# Reshaping a minibinder for a condensin subunit 3 domain protein

Our target, from Thermotogota, is the nuclear condensin complex subunit 3 C-terminal domain-containing protein, or possibly one domain of it: MNRDEVIRKIVDEKGEEAIPLLLDLLEKEDDEVANICLDALCDMGSSGIDALFKKLKEIVSEGRQNDITALYIVDRLSDIGETRIVPLIYSMLKLYDSEEAQVILYEALAKLGEGDKVVDLLSMLLKEAVSTDFRDQIIMALSHTGSMKALKALVELYNDDKIDKATKAFLLEALQMLLVNRPEFIEVVKNLKSGKEIIDKIYFWGENCESK

Our starting design is this 94-residue minibinder: QDWMKVYPSIHRESYVDFLKRVIKILRSFLADEDEDLSEEEKEEIEEAIENLQEKIKEILGGDPEEYKKIVIRSLKKILKAIYGEDYDVDSLFN

Folding the sequences together gives this model.
Amino acid sequence: MNRDEVIRKIVDEKGEEAIPLLLDLLEKEDDEVANICLDALCDMGSSGIDALFKKLKEIVSEGRQNDITALYIVDRLSDIGETRIVPLIYSMLKLYDSEEAQVILYEALAKLGEGDKVVDLLSMLLKEAVSTDFRDQIIMALSHTGSMKALKALVELYNDDKIDKATKAFLLEALQMLLVNRPEFIEVVKNLKSGKEIIDKIYFWGENCESK
Amino acid sequence: QDWMKVYPSIHRESYVDFLKRVIKILRSFLADEDEDLSEEEKEEIEEAIENLQEKIKEILGGDPEEYKKIVIRSLKKILKAIYGEDYDVDSLFN
Repeated sequence: MNRDEVIRKIVDEKGEEAIPLLLDLLEKEDDEVANICLDALCDMGSSGIDALFKKLKEIVSEGRQNDITALYIVDRLSDIGETRIVPLIYSMLKLYDSEEAQVILYEALAKLGEGDKVVDLLSMLLKEAVSTDFRDQIIMALSHTGSMKALKALVELYNDDKIDKATKAFLLEALQMLLVNRPEFIEVVKNLKSGKEIIDKIYFWGENCESK
Repeated sequence: QDWMKVYPSIHRESYVDFLKRVIKILRSFLADEDEDLSEEEKEEIEEAIENLQEKIKEILGGDPEEYKKIVIRSLKKILKAIYGEDYDVDSLFN
């Protein structure tokens, strides 16, 4: 049996009976086990999603500092559009003592329609980031904001003479994600510095890459 | 906590997919006849592709065969927790 078949077996045969066991594994085990448990809980539908939400509320109400399980839940619930967690995410910002952990929370807020409220901070962090990995994380977070300000910040960095080809490729992917979500921004990009080049690279090369 | 390792673990599938798309973009730079790349620029792009491929391996815990073993081990652990320690998990994976 493969990964998806095992998940479906658990959901079909155990259903809600598996919820307490999956939550325990999510909290106590490694990242691969955690991701499988999250998939199984989400595949249960509302019962699994409600269980994740209740678990997140419990962690936040207990004031747990730097909790990794809460970040797993936030990331997964933000992907599925669970807007009930928005107030919880704002409460969590004080529970994490690093910018890298806080950017996970800002990215989740961006996915949940809060992009305009977080974009100024993400744009500031982008300019200040020293680590390539942290900068890439911020670029990914900006790609979810649906924000004109994020569009302009990413194009500004694309035009920075100091960035390498790898960073330009990363920025093109992030801009493509933003433009898929907000196609009305395509005309705005065309009027920015290097904008026609950016649009040509995103849409021309996407049509001509290896998958064609 | 090493938060730069935590982020890829949390949203691993989406992050790996993002990196794979970045690799496709970098390959398109090499294929674009209008790009007018120097030999040094081509080497930069090829190195970037290799570095991203290695990053994907690190996120997944190894090459595809090693990752497959990690997944099976994790699935067996979950099945034993849900169906009982005496559950015959080995029969499911041949």

The site is long and mostly helical. The binder's first helix runs from target Ile68, past Met140 and Phe170, to Trp205. Its second helix meets target Lys165, and its third lies across the target's N-terminal helices. All the structures and binding effects here, however plausible, are predictions rather than measurements.

## 1. Trp3 to Leu, Ser9 to Tyr, Leu92 to Trp, Phe93 to Met

With these four replacements, the predicted interaction is undisturbed. In helix 1, binder Trp3 sits among target Ile68, Tyr96 and their neighbours and hydrogen-bonds to target Ser98, whereas leucine only grazes that pocket. In the binder's tail, Trp92 reaches target Val6 while Met93 lets go of it. Gains may offset losses, though the contacts don't really explain the tolerance. The starting design remains the running best.

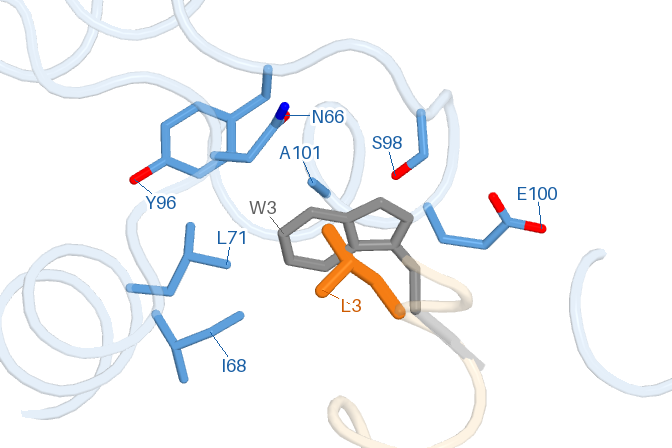
Trp3 to Leu near target Ile68, Tyr96 and Ser98, with the old side chain gray, the new one orange and target residues blue. The close-ups each come from a single predicted structure, whose polar contacts are dashed; the text follows the consensus of the predictions, so the two can differ.

## 2. Glu44 to Lys, Ile78 to Arg, Ala81 to Asn, Ile82 to His

In this model, the variant appears worse at binding the target. In helix 3, binder Ile78, Ala81 and Ile82 cover a hydrophobic patch that includes target Ile10, Leu22, Leu25 and Ile36. Arginine and histidine find polar partners, notably target Asp24, but abandon much of the patch. Binder Asn81 and Lys44 make no lasting contact. The lost hydrophobic burial is the likeliest cost, and we keep none of this.

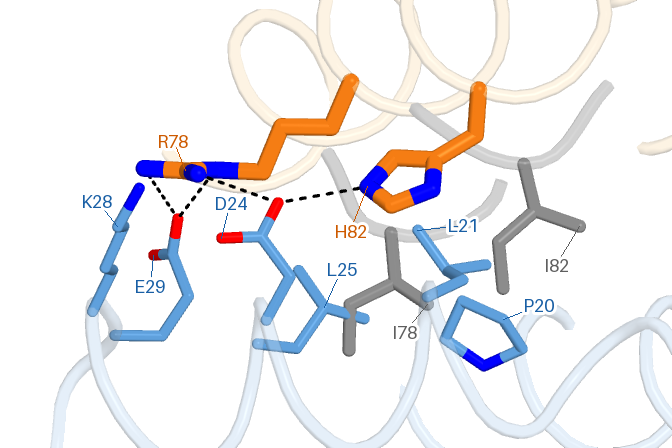
Ile78 to Arg and Ile82 to His near target Leu21, Asp24 and Leu25, with the old binder overlaid on the new pose.

## 3. Gln1 to Met, Ile10 to Trp, Ile78 to Ala, Ile82 to Asp

These replacements seem to diminish predicted affinity greatly, so we drop them. On that same patch, binder Ala78 retains only target Leu25, and binder Asp82 only target Leu21. In helix 1, the bulky Trp10 leaves target Leu71 and Asp75 for Asp31 and Ala34, and the pose shifts. Stripping the patch probably hurts, but the tryptophan may share the blame.

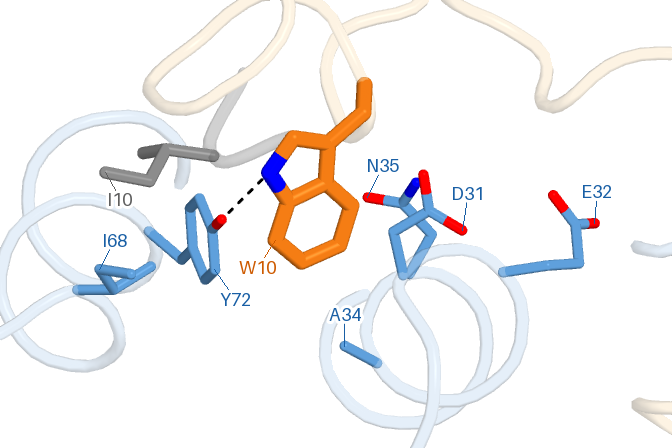
Ile10 to Trp near target Asp31, Ala34 and Tyr72, with the old binder overlaid on the new pose.

## 4. Gln1 to Trp, Met4 to Tyr, Tyr83 to Asp

After these changes, the modelled interaction is much the same. Binder position 1 leaves target Ile68, and position 4 keeps target Asp133 but loses Glu100 and Phe134. Binder position 83 trades packing and a hydrogen bond for a salt bridge to target Lys14, which may compensate. The running best stands.

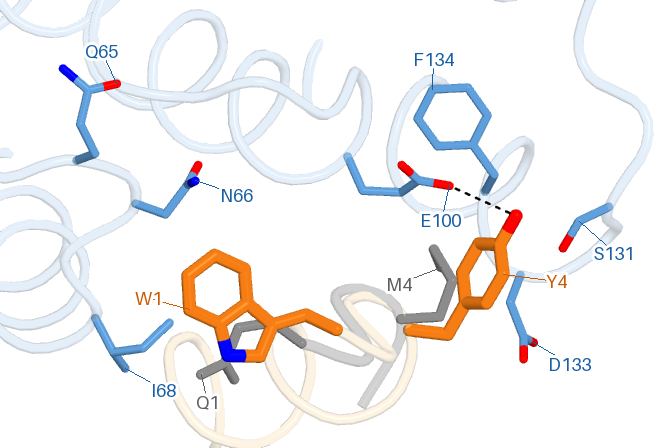
Met4 to Tyr and Gln1 to Trp near target Asn66, Ile68, Glu100 and Asp133.

## 5. Met4 to Glu, Leu19 to Met, Glu44 to Arg, Ile70 to Arg

In this model, the binder comes out no better or worse. Its new Arg70 forms salt bridges with target Asp31 and Glu32. Against that, binder Glu4 faces a like charge in target Asp133, binder Met19 only brushes target Phe170, and binder Arg44 leaves target Lys165. These effects may cancel, and nothing is carried forward.

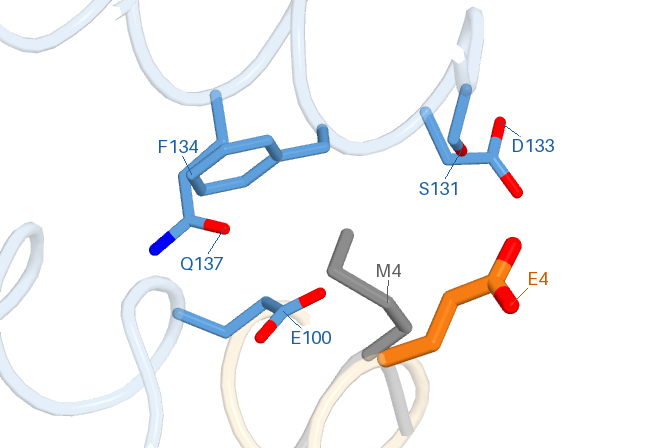
Met4 to Glu near target Glu100, Asp133 and Phe134.

## 6. Arg27 to Met, Leu37 to Asp, Leu92 to Ala

This trio seems to leave predicted affinity intact. Binder position 27 stays off the interface, and its loop residue Asp37 pairs with target Lys165. Binder Ala92 stops packing against target Met1 but keeps their backbone hydrogen bond, which needs no large side chain. We stay with the starting design.

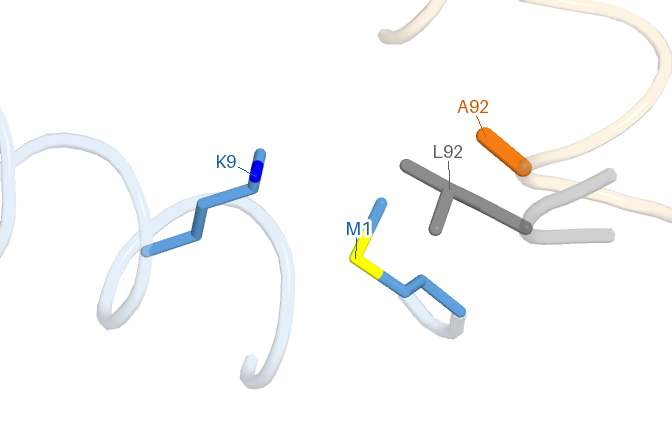
Leu92 to Ala near target Met1 and Lys9.

## 7. Ile25 to His, Arg27 to Asn, Ala81 to Tyr

With these replacements, the computed interaction is undisturbed. Binder His25 keeps isoleucine's packing partners and adds hydrogen bonds to target Glu173 and Gln176. Binder Tyr81 extends from target Leu25 to Leu21 and Asp24, while binder Asn27 stays clear. Extra contacts, you see, need not improve a prediction, and the running best is unchanged.

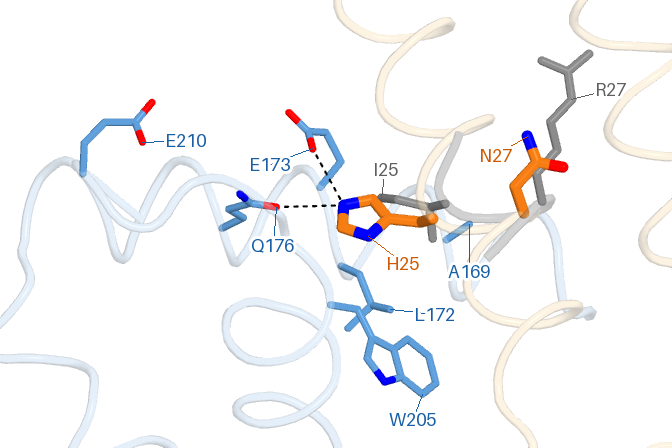
Ile25 to His and Arg27 to Asn, with target Leu172, Glu173 and Gln176.

## 8. Ile10 to Val, Ser14 to Pro, Ile45 to Val

In this model, the variant appears better at binding the target. Binder Val10 still rests against target Leu71, Tyr72 and Asp75, and binder Val45 against target Lys165. The proline just reaches target Asp79, where serine had no steady partner. The contacts don't explain the gain; a subtly better fit or a stiffer backbone might. All three replacements enter the new running best.

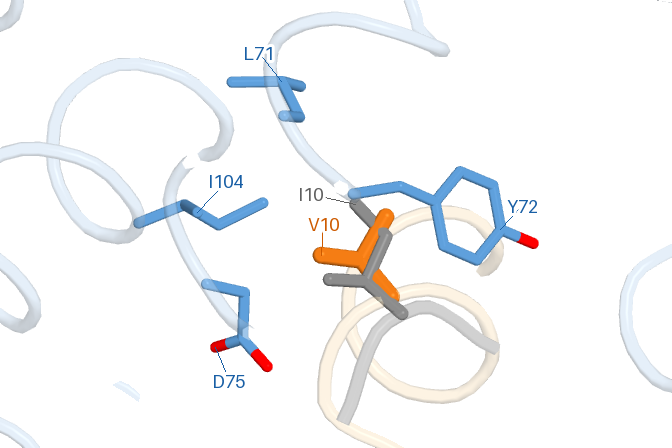
Ile10 to Val near target Leu71, Tyr72 and Asp75.

## 9. Ser9 to Ala, Lys24 to Gly, Glu35 to Leu

These changes seem to leave predicted affinity level with the new running best. Binder Ala9 adds a backbone hydrogen bond to target Asn35. Meanwhile, binder Gly24 nearly loses target Trp205, and binder Leu35 swaps the salt bridge with target Lys201 for packing. We carry none of them forward.

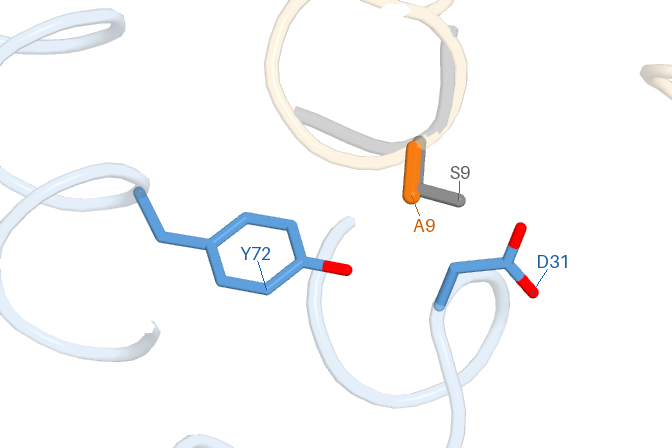
Ser9 to Ala near target Asp31 and Tyr72.

## 10. Leu26 to Phe, Lys55 to Ser, Tyr87 to Phe

Due to these replacements, the predicted interaction is undermined. Binder Phe26 spreads from target Ala169 onto Lys165 and Ala166. But serine loses the salt bridge to target Asp133, and removing the hydroxyl of binder Tyr87 ends its hydrogen bond to target Lys9. Either lost link, or crowding by the new ring, could be responsible. The running best stays.

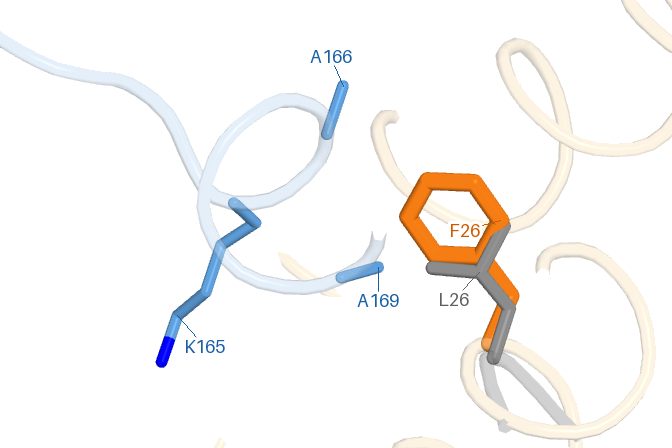
Leu26 to Phe near target Lys165, Ala166 and Ala169.

## 11. Ser9 to Ala, Arg12 to Lys, Glu13 to Tyr, Phe18 to Arg

In this model, the combination appears to make a better binder. Its Lys12 preserves the salt bridges to target Asp31 and Glu32, and its Ala9 again bonds through the backbone to target Asn35. Binder Tyr13 replaces an unengaged acid and hydrogen-bonds to target Glu32, plausibly suiting this acidic surface.

Binder Arg18 gives up phenylalanine's contact with target Phe170 and Ala174 but still lies along Met140 and Met177. It also forms a salt bridge with target Glu173 and hydrogen bonds to Ser143 and the Met140 backbone. We can't credit any one replacement, and all four join the running best.

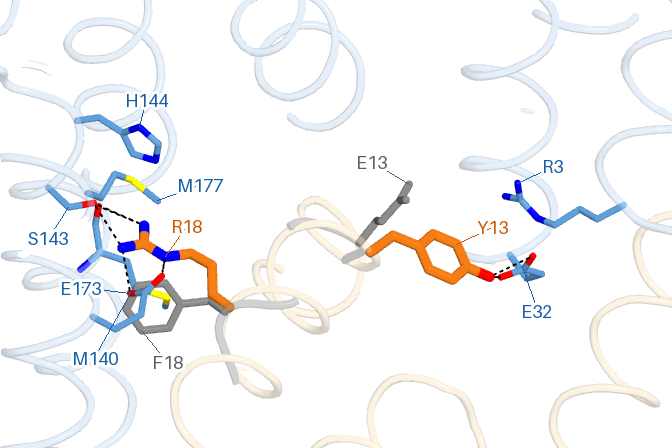
Phe18 to Arg and Glu13 to Tyr near target Glu32, Met140, Ser143 and Glu173.

## 12. Ile25 to Val, Glu44 to Tyr, Leu52 to Phe, Lys77 to Tyr

This set seems to leave computed affinity intact. Binder Tyr44 turns a like-charge encounter with target Asp164 into a hydrogen bond, and binder Phe52 gains target Ala166. In return, the shorter valine loses target Glu173, and binder Tyr77 forfeits the salt bridge to target Glu29. It looks like an even trade, and we don't keep it.

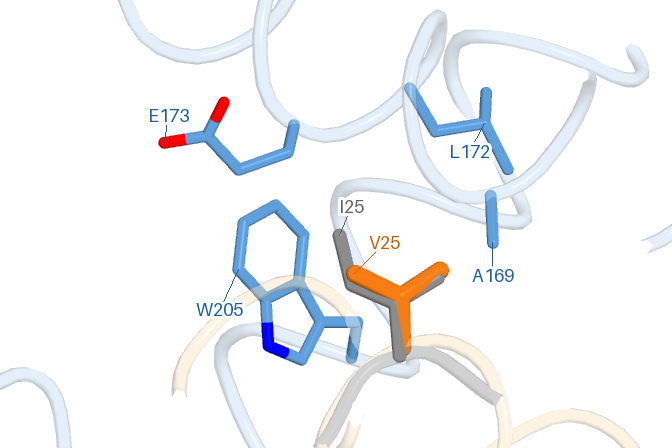
Ile25 to Val near target Ala169, Leu172, Glu173 and Trp205.

## 13. Glu35 to Asp, Leu52 to Phe, Lys77 to Ile, Leu79 to Phe

With these changes, the predicted interaction holds steady. Binder Asp35 keeps the charge that pairs with target Lys201. The two phenylalanines retain their predecessors' partners and add target Ala166 and Lys9, while the isoleucine touches target Glu29 without a salt bridge. The running best is unchanged.

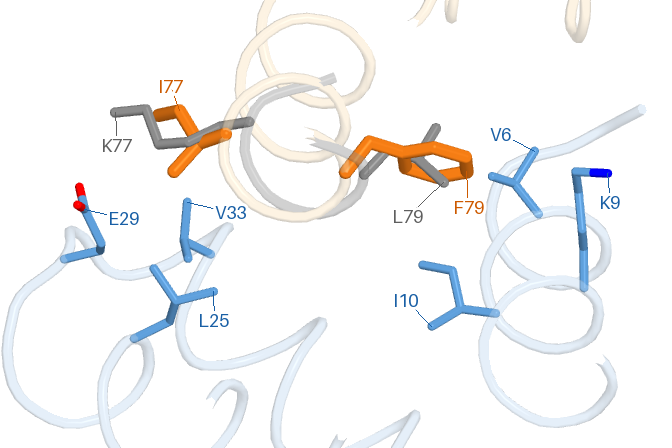
Leu79 to Phe and Lys77 to Ile near target Val6, Lys9, Ile10 and Glu29.

## 14. His11 to Phe, Phe29 to Leu, Glu44 to Tyr, Phe93 to Tyr

In this model, the variant appears far worse at binding the target, and we discard it. Binder Phe11 cannot make histidine's hydrogen bond to target Asp75 and lies against target Gln137 and Met140 instead. Nearby, binder Trp3 and Val6 lose contacts. Binder Leu29 leaves target Ala169 and Leu172 for Phe204, while binder Tyr93 loses target Val6.

Tyr44 was tolerated in variant 12, as was losing Phe93 in variant 1. Suspicion therefore falls on binder positions 11 and 29, though neither is isolated.

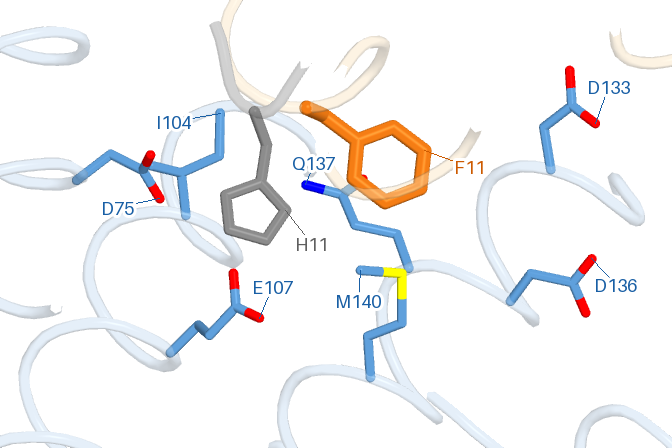
His11 to Phe near target Asp75, Gln137 and Met140.

## 15. Arg18 to Asp, Arg21 to Tyr, Phe29 to Tyr, Asp32 to Asn

These replacements seem to leave predicted affinity intact. Both salt bridges to target Glu173 disappear, and binder Asp18 puts a like charge beside it. Binder Tyr29 moves from target Ala169 and Leu172 to Lys201, and binder Asn32 releases target Phe204. The contacts don't explain this tolerance, which cautions against crediting Arg18 alone for variant 11. The running best stands.

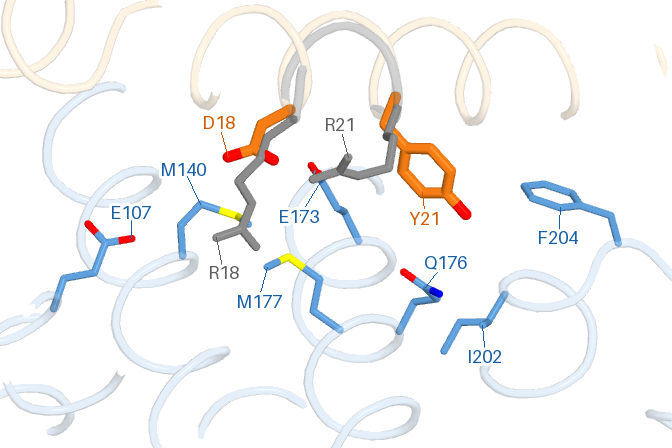
Arg18 to Asp and Arg21 to Tyr near target Met140, Glu173 and Met177.

## What this target wants

The overall best is variant 11, which includes the replacements of variant 8. It has a confidently modelled interface and is predicted to bind far better than the start.

Here is its sequence: QDWMKVYPAVHKYPYVDRLKRVIKILRSFLADEDEDLSEEEKEEVEEAIENLQEKIKEILGGDPEEYKKIVIRSLKKILKAIYGEDYDVDSLFN

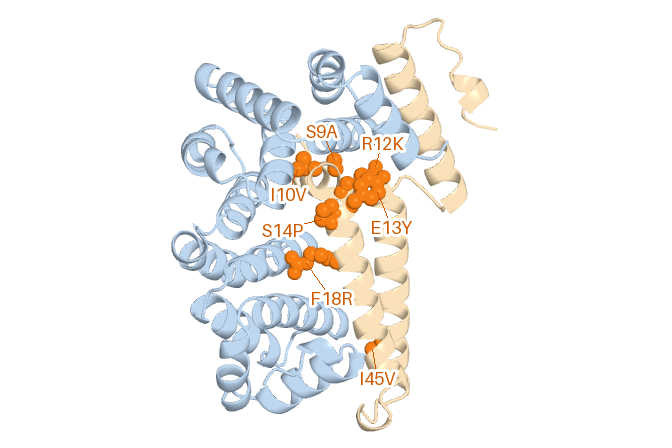
The whole final complex, with the target pale blue, the binder pale orange and side chains that differ from the start as orange spheres.

Because replacements always come in groups, these lessons are inferences. Most consistently, the predictions favor sizeable hydrophobic side chains at binder positions 78 and 82, covering the target's N-terminal patch. Both variants that give up this pair of isoleucines fare worse.

In binder helix 1, they favor a compact hydrophobic residue at 10 and a hydrogen-bonding histidine at 11, facing target Asp75. The best design also offers a positive charge at 12 and a tyrosine at 13 to the acidic surface around target Asp31 and Glu32. Binder Leu26, Lys55 and Tyr87 are worth keeping together, while positions 4, 18, 25, 35, 77 and 92 look accommodating.

Finally, the predictions argue against bulky aromatic rings at binder positions 10 and 11, and against trading helix 3's coverage of the hydrophobic patch for polar contacts.